The target is an NAD(P)-dependent oxidoreductase of the short-chain dehydrogenase/reductase (SDR) family, from Pseudomonadota. Its binding site is made mostly of loops, with some helix and strand, and mixes positively charged side chains with aromatic and aliphatic ones.

Target sequence: MGKRCAIFGASGGIGSALVRSLAGRGDVDRVYAAARKPGAEGDDRIRPVPMDLGDEASIADAAADMAADGPLDLVIVASGLLQREPDVAPEKSWRAIDAAAMAEVFRVNTIGPALVGKHVLEHLNTGGRPVFAAISARVGSVEDNRLGGWHSYRASKAALNQIMRNFAIELGRRNKAAIAVSLHPGTVDTSLSEPFQSGVPEGKLFTPDYSAQCLLSVIDGLEAKDNGGFFAWDGKPIPF

Starting design, a 74-residue minibinder: SSDEEDLEFHEEAFKNEEALAEAVEELNILAGDMPDEEEFEEKIEELENAKTAKERAKIFLELQDAYFDAVANY

Structure prediction before any mutation:
């Protein structure tokens, strides 16, 4: 019996790379690709699931659909908003804080993942080593912050880390097998997702496919003691 | 805010040598995430060698832009 996996944000660069990588694994029986407009892929193991992180009812419906087939072994929330023309940009000082832009960053980076957890955590398998992971960011570390700036993004990822810590504590009480973690994917450049012929060493390129492979390697190595942790793509812990 | 407002804001901050050292500390952590780590590190060295607060602010803002330009939405 292979693993049943769900990717929320499956149409994004990292999300789609995670779906492809999981579907290629012999130990995976199902990948739910949850997104606003999930593609119809040619792999029988990939199940498209319509879902909008800004619409809680759609999250609840997606979770119920997935759970109808059995418990989940891996759930990854791969959403993220750093900047979006014309209304969301990284703040260079406190003077640039805009309440509407900040709210939108929190909606995608913090609230969406929290609502996924709300509807999915009860459906994690109670045997094996199920994992609930959210894509966070190194710059969400309060301890490491020296530069300042990027107020909305840093704050939204720090808040996500706190929510993930709460989920880890609650899972530790209710489902001893489960692990909840925050993961930093690196500086993933989705414009480089196309194959390269030459000129760029693969080890220096943070493509979505490379990041996804690294993140899944970190997940594969997790143990119970890692529950509630914050890790980079290379497996190193990041301070909160 | 405008480019001139951002520069003025950080020029005041970088009159302080400890502020410069703190910024460099995190930038060196961030360099490990960059596709071209050497290029980013060379820019950090340029920041460290800058002699005026205005020059420091300019290079600092360029480093912030470079890091976030490498980050993709997902």
């Amino acid at each position: 019996m292979g693993k049943r996996c769900a990717i929320f944000g499956a149409s994004g660069g990292i999300g789609s790379a995670l779906v492809r990588s999981l579907a290629g694994r012999g130990d995976v029986d199902r990948v739910y690709a949850a997104a606003r407009k999930p593609g119809a892929e040619g792999d029988d193991r990939i199940r498209p699931v319509p879902m909008d992180l800004g619409d809680e009812a759609s999250i609840a419906d997606a979770a119920a659909d997935m759970a109808a087939d059995g418990p989940l072994d891996l759930v990854i929330v791969a959403s993220g908003l750093l900047q979006r023309e014309p209304d969301v940009a990284p703040e260079k000082s406190w003077r640039a804080i805009d309440a509407a832009a900040m709210a939108e960053v929190f909606r995608v980076n913090t609230i969406g993942p929290a609502l996924v957890g709300k509807h999915v955590l009860e459906h994690l398998n109670t045997g094996g080593r199920p994992v609930f992971a959210a894509i966070s960011a190194r710059v969400g570390s309060v301890e490491d912050n020296r530069l300042g700036g990027w107020h909305s993004y840093r704050a939204s990822k720090a808040a996500l880390n706190q929510i993930m810590r709460n989920f880890a504590i609650e899972l530790g009480r209710r489902n001893k097998a489960a692990i909840a973690v925050s993961l930093h994917p690196g500086t993933v450049d989705t414009s480089l997702s196309e194959p390269f012929q030459s000129g760029v060493p693969e080890g220096k390129l943070f493509t979505p496919d490379y990041s996804a492979q690294c993140l899944l390697s970190v997940i594969d190595g997790l143990e119970a003691k890692d529950n509630g942790g914050f890790f980079a793509w290379d497996g190193k812990p990041i301070p909160f | 805010s405008s480019d001139e407002e951002d520069l003025e804001f950080h020029e005041e901050a970088f009159k302080n040598e400890e502020a410069l050292a703190e910024a460099v500390e995190e930038l060196n952590i961030l360099a490990g995430d960059m596709p071209d780590e050497e290029e980013f590190e060379e820019k950090i060295e340029e920041l460290e060698n800058a002699k005026t607060a205005k020059e420091r602010a300019k290079i600092f803002l360029e480093l912030q832009d470079a890091y976030f330009d490498a980050v993709a939405n997902y």

Every structure here is computed, and every gain, loss or tie is an estimate rather than a measurement. Each mutant is made from the working design, meaning the best so far, and compared with it. All mutations are in the binder.

## N73→G

Does N73→G make the binder bind the target better?

No, predicted binding stays about the same. N73, in the binder's C-terminal tail, hydrogen-bonds to the backbone of target L82 and Q83. Glycine has no side chain to do this and only brushes target I14 and V188. The neighbouring binder residues A72 and Y74 also lose backbone hydrogen bonds, while binder F68 gains packing against target Y153. The asparagine's bonds appear dispensable, or their loss is offset. The starting design remains the working design.

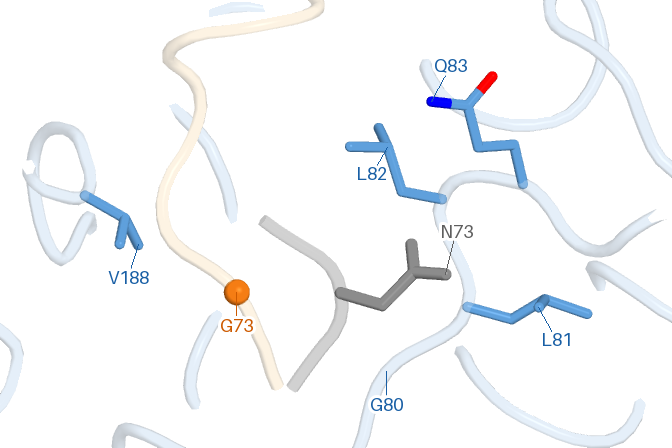
N73→G near target L82, Q83 and V188, with the old side chain in gray, the new one in orange and the target's residues in blue. Throughout, dashed lines are the polar contacts of just the one model drawn; the text follows the consensus of the predictions, so the two can differ.

## H10→D and Y74→L

What is the verdict on H10→D together with Y74→L?

The pair is predicted to be very detrimental. H10, in the binder's first helix, hydrogen-bonds to the backbone of target K92, whereas aspartate makes no lasting contact. At the binder's far end, Y74 rests against target I14, S79, G80, I135 and P185. The smaller leucine keeps I14 and P185 and picks up V188, but loses the rest, along with a backbone hydrogen bond to G80. Either mutation could be responsible, and neither is kept.

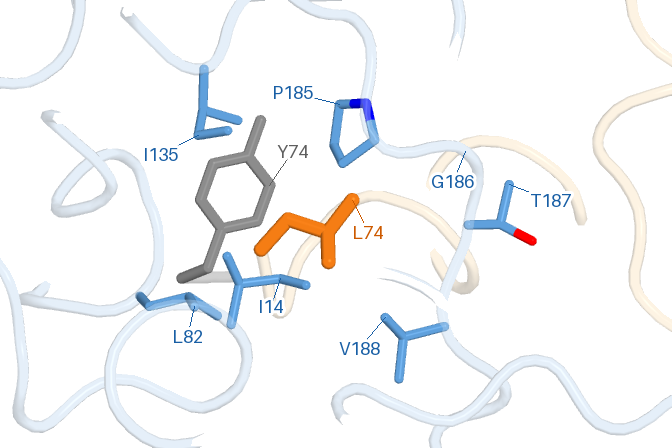
Y74→L with target I14, I135, P185 and V188.

## D33→A and Y74→M

If the working design acquired D33→A and Y74→M, which way would binding move?

Sharply downward, by prediction. D33, in the binder's second helix, forms a salt bridge with target R138 and a hydrogen bond with H184, and alanine can do neither. Methionine at binder position 74 is hydrophobic but lacks tyrosine's flat ring and hydroxyl. The mutant cannot be placed on the target with confidence, so its contacts are unknown and the blame cannot be divided. The working design stays.

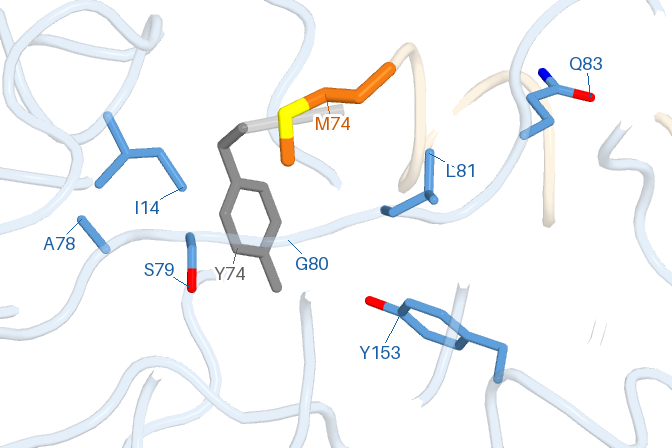
Y74→M, with the mutant laid onto the earlier design's pose, near target I14, S79, G80 and Y153.

## A23→K and F60→M

How does the mutant with A23→K and F60→M bind, compared with the working design?

It is predicted to bind much more weakly. A23, in the binder's second helix, only grazes target R146 and L147, while F60, in the fourth helix, lies against L147. Both new side chains pack against L147, so lost contact there is not the explanation. Lysine may be unwelcome near the positive R146, or flexible methionine may support the binder's helices less well than a ring. The two effects cannot be separated, and both mutations are dropped.

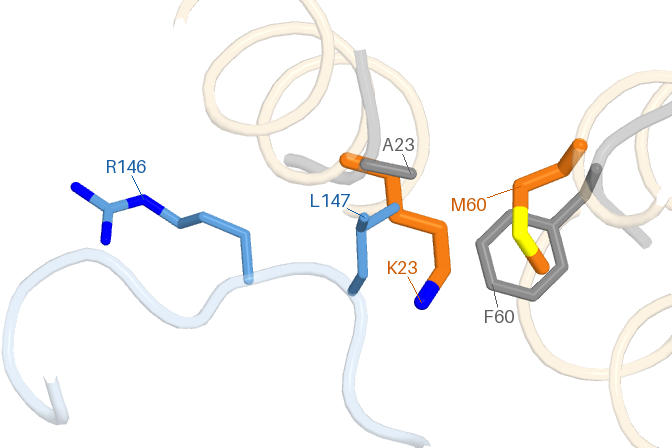
A23→K and F60→M beside target R146 and L147.

## E26→L

Would you expect E26→L to loosen the binder's hold?

Yes, the modelled hold loosens greatly. E26, in the binder's second helix, sits against target N145, R146 and L147. It hydrogen-bonds to the backbone of R146 and L147 and forms a salt bridge with R154. Leucine is similar in bulk but has neither the charge nor the acceptor oxygens, and no reliable binding arrangement emerges for the mutant. This single mutation suggests that the glutamate is a key anchor, and E26 stays.

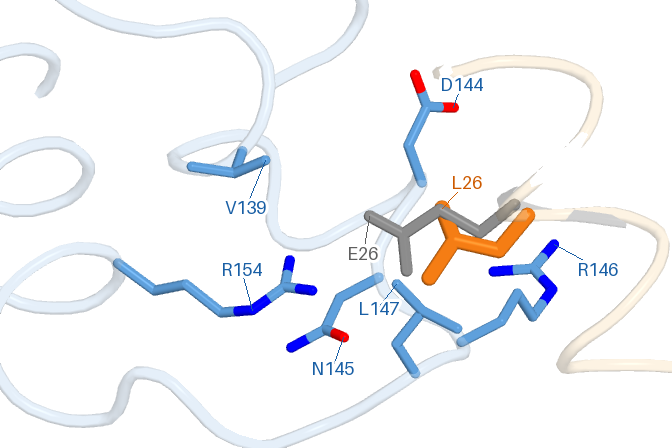
E26→L, with the mutant laid onto the earlier design's pose, near target N145, R146, L147 and R154.

## H10→F

Does the H10→F mutant gain or lose affinity?

It loses a great deal of predicted affinity. Phenylalanine still lies against target K92, but its ring has no nitrogen to hydrogen-bond with that residue's backbone. Nearby, binder E8 loses its salt bridge to target R95, and binder F9 loses contact with target W94. Histidine's bond, also absent in the aspartate mutant, probably helps seat the first helix. H10 is retained.

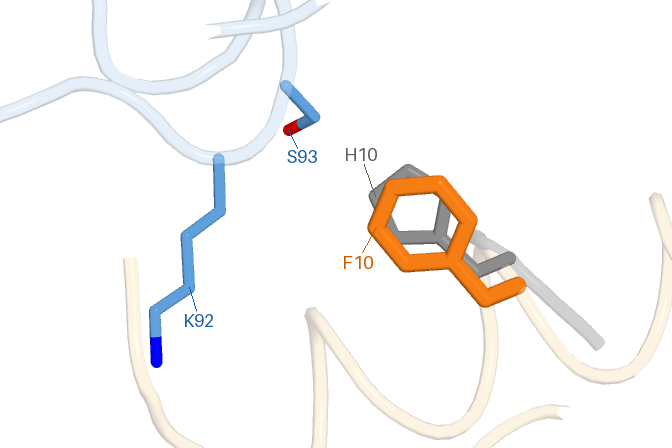
H10→F beside target K92 and S93.

## E5→R

Does E5→R improve binding?

No, predicted binding is worse. Position 5, in the binder's first helix, makes only glancing contact with target R95 as either glutamate or arginine. The one gain is remote, a hydrogen bond from the backbone of binder G32 to target K204, so the contacts do not explain the decline. Turning a negative charge positive near R95 is a plausible cause. The starting design is still the working design.

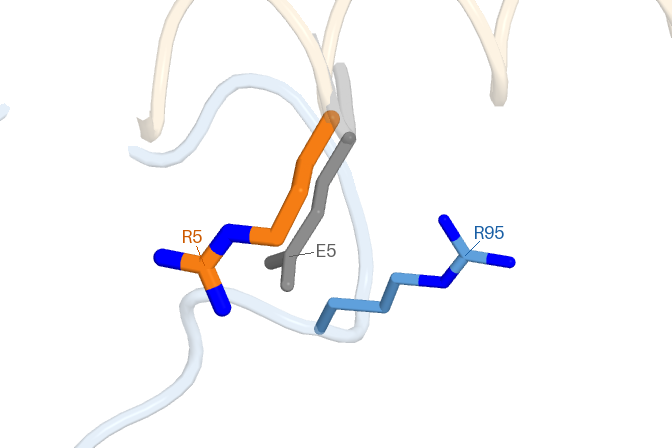
E5→R near target R95.

## E39→Q and V71→L

What is the verdict on E39→Q with V71→L?

They are predicted to be beneficial. Position 39, in the binder's third helix, has no lasting target contact before or after. Position 71, just past the fourth helix, packs against target L82 in both designs, and the longer leucine may fit that hydrophobic neighbour better.

Binder P35, F68 and A72 gain packing against target D189, Y153 and I14, respectively, while A72 and N73 give up hydrogen bonds to the target's backbone. Neither mutation is tested alone, so the credit is shared. Both enter the working design.

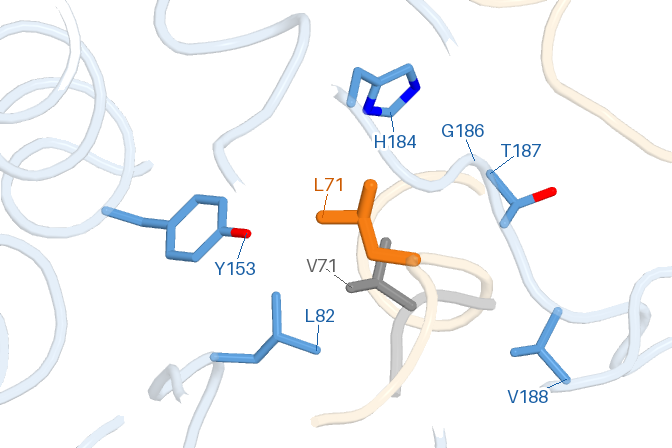
V71→L with target L82, Y153, T187 and V188.

## I29→A

Were the working design to acquire I29→A, where would binding go?

Far downward, the prediction says. I29, in the binder's second helix, only skims target R138 and D144, and alanine has no stable contact at all. Binder D33 also stops packing against R138, although binder L30 starts to. So light a contact hardly accounts for so large a loss. Isoleucine's bulk may help position its neighbours or shelter the polar contacts beside it. I29 stays.

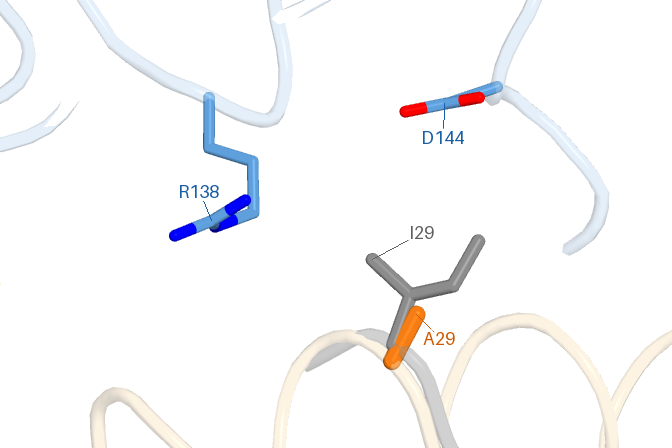
I29→A near target R138 and D144.

## E37→Q and Y67→L

How does the mutant carrying E37→Q and Y67→L compare with the working design?

Its computed binding is much weaker. E37, in the binder's third helix, forms a salt bridge with target K204, which neutral glutamine loses. Y67, in the fourth helix, spans target V139 and W150, whereas leucine reaches only W150. Binder P35 also parts from target D189 and F206. Lost charge pairing and the missing ring could each contribute, and neither mutation is carried forward.

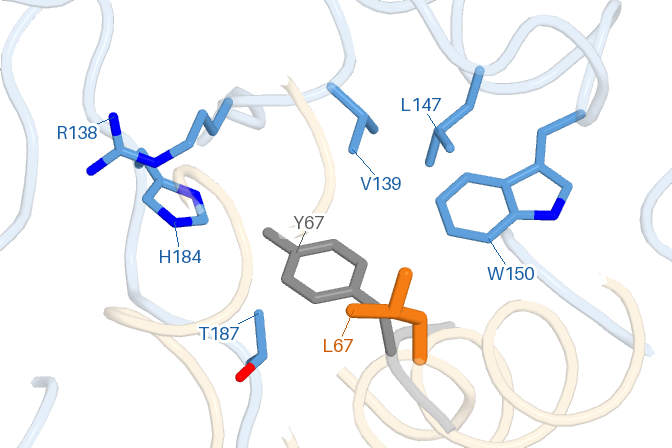
Y67→L with target R138, V139 and W150.

## E22→Y

Would E22→Y be expected to loosen the binder's grip?

No, it is predicted to tighten it. In the working design, E22 of the binder's second helix makes only marginal contact with target R146. Tyrosine packs against that arginine, with no other contact changing. An aromatic face suits arginine's flat, positive guanidinium group, and here it probably offers more than a loosely placed negative charge. Y22 joins Q39 and L71 in the working design.

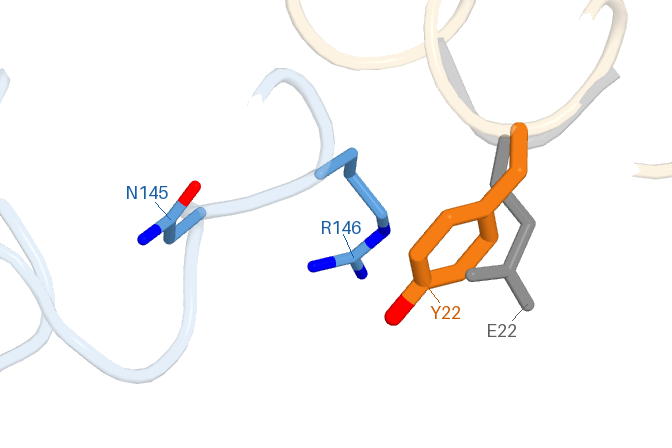
E22→Y beside target N145 and R146.

## Y67→R

Is affinity gained or lost with Y67→R?

Predicted affinity falls steeply. Arginine in the binder's fourth helix still touches target W150, but it loses V139 and brings a positive charge close to target R154. Binder L30, Q64 and F68 all lose their packing against W150. Repulsion and a disturbed cluster around the tryptophan are likely causes. Since leucine also misses V139, tyrosine's broad, uncharged ring seems the best fit of those tried, and it stays.

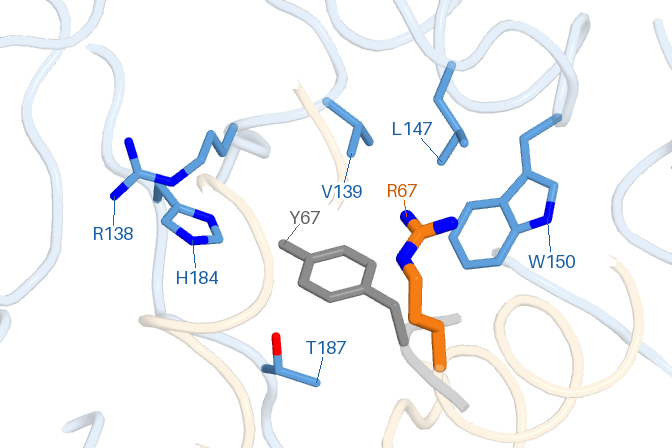
Y67→R with target V139, L147 and W150.

## Q64→M

Does Q64→M help the binder bind?

Yes, predicted binding goes up. Q64, in the binder's fourth helix, lies against target L147 and W150, while methionine packs only against W150. Elsewhere, binder Y74 gains packing against target Y153, and binder D33 loses a hydrogen bond to target W233. The benefit may come from the kind of contact, since a nonpolar side chain can lie on the tryptophan without burying a polar amide. M64 enters the working design.

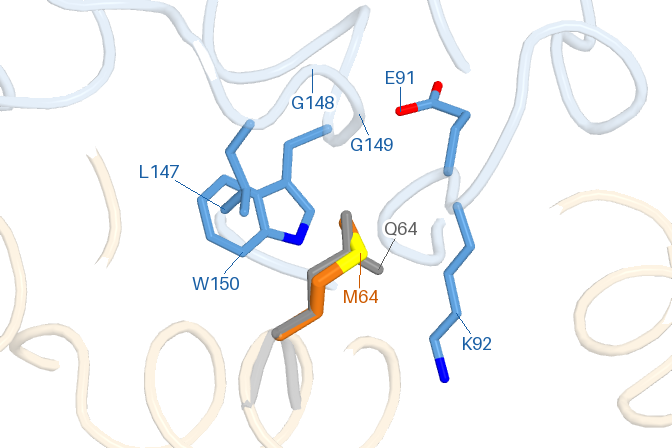
Q64→M with target L147, G149 and W150.

## Y74→Q

What is the verdict on Y74→Q?

It is predicted to be detrimental. In the current working design, the binder's terminal tyrosine nestles among target S79, G80, L81, L82, I135 and Y153, and hydrogen-bonds to Y153 and K157. Glutamine trades these for contact with target I14 and V188 and a hydrogen bond to the backbone of G186. The pocket seems to favor a large ring with a polar tip, which the earlier leucine and methionine also lack. Y74 is retained.

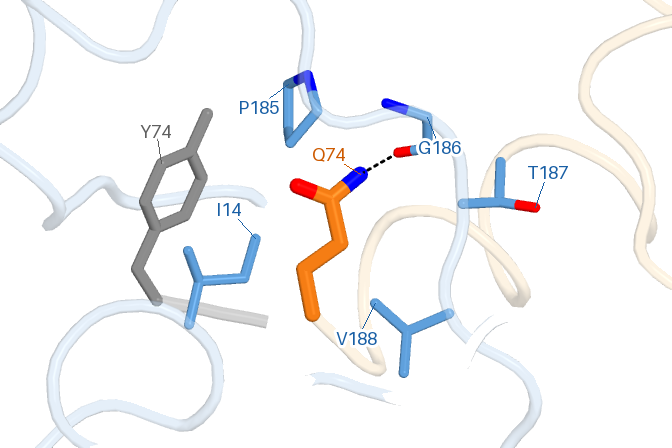
Y74→Q, with the old binder laid onto the new pose, near target I14, G186 and V188.

## L61→Y

If the working design took on L61→Y, which way would binding move?

Downward, according to the prediction. Position 61, in the binder's fourth helix, packs against target K92 as either leucine or tyrosine. With tyrosine, however, binder D6 loses contact with K92, and binder E8 loses its salt bridge to target R95. The larger ring may crowd the spot where the first helix meets the target. L61 stays.

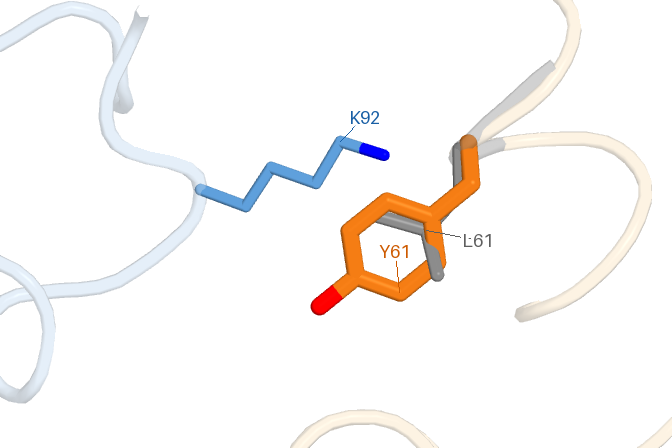
L61→Y beside target K92.

## D33→E and D69→W

How does the mutant with D33→E and D69→W bind, relative to the working design?

It is modelled as binding far more weakly. Glutamate keeps the charge of binder D33 but is longer, and it holds none of the aspartate's contacts with target R138, H184 and T187. D69, in the binder's fourth helix, grazes target Q83, while tryptophan only brushes L192, S193 and E194. The binder shifts on the target, and its Y22 no longer packs against target R146. Either mutation could drive the shift, and neither is kept.

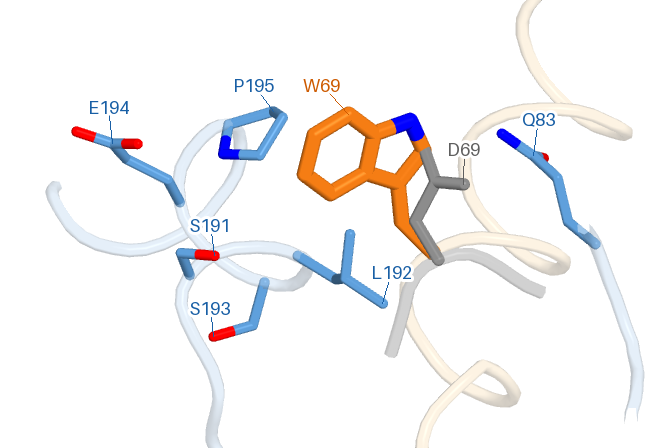
D69→W near target Q83, L192, S193 and E194.

## What the target wants from a binder

The best design overall carries E22→Y, E39→Q, Q64→M and V71→L. It is predicted to bind far better than the starting design, with a confidently modelled interface.

Final sequence: SSDEEDLEFHEEAFKNEEALAYAVEELNILAGDMPDEEQFEEKIEELENAKTAKERAKIFLELMDAYFDALANY

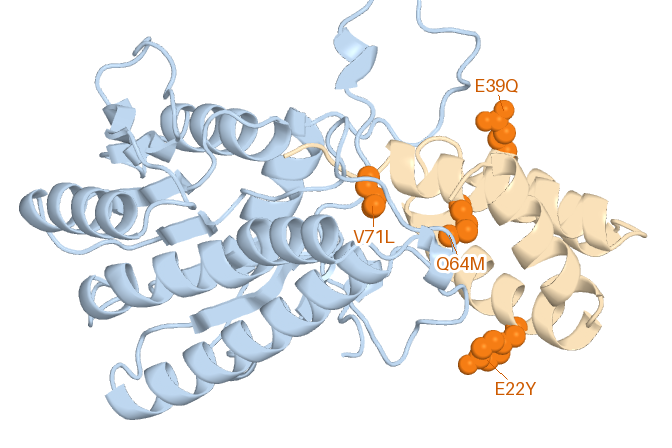
The whole final complex, with the target in pale blue, the binder in pale orange and the side chains that differ from the start as orange spheres.

The predictions favor a few well-placed polar anchors on the binder. Glutamate at 26 meets target R154 and the backbone of R146 and L147, and histidine at 10 meets the backbone of target K92. Aspartate at 33 and glutamate at 37 pair with target R138 and K204, though both are changed only alongside other mutations.

Around these anchors, the predictions favor close, uncharged packing. Binder M64 and Y67 join L30 and F68 around target W150, binder Y22 lies on target R146, and binder Y74 fills the pocket by target Y153 and K157. Leucine at binder position 71, against target L82, is favored at least in company with Q39.

The predictions argue against putting positive charges near the target's arginines, replacing the polar anchors with hydrophobic residues, trimming binder I29, or enlarging binder L61 to tyrosine.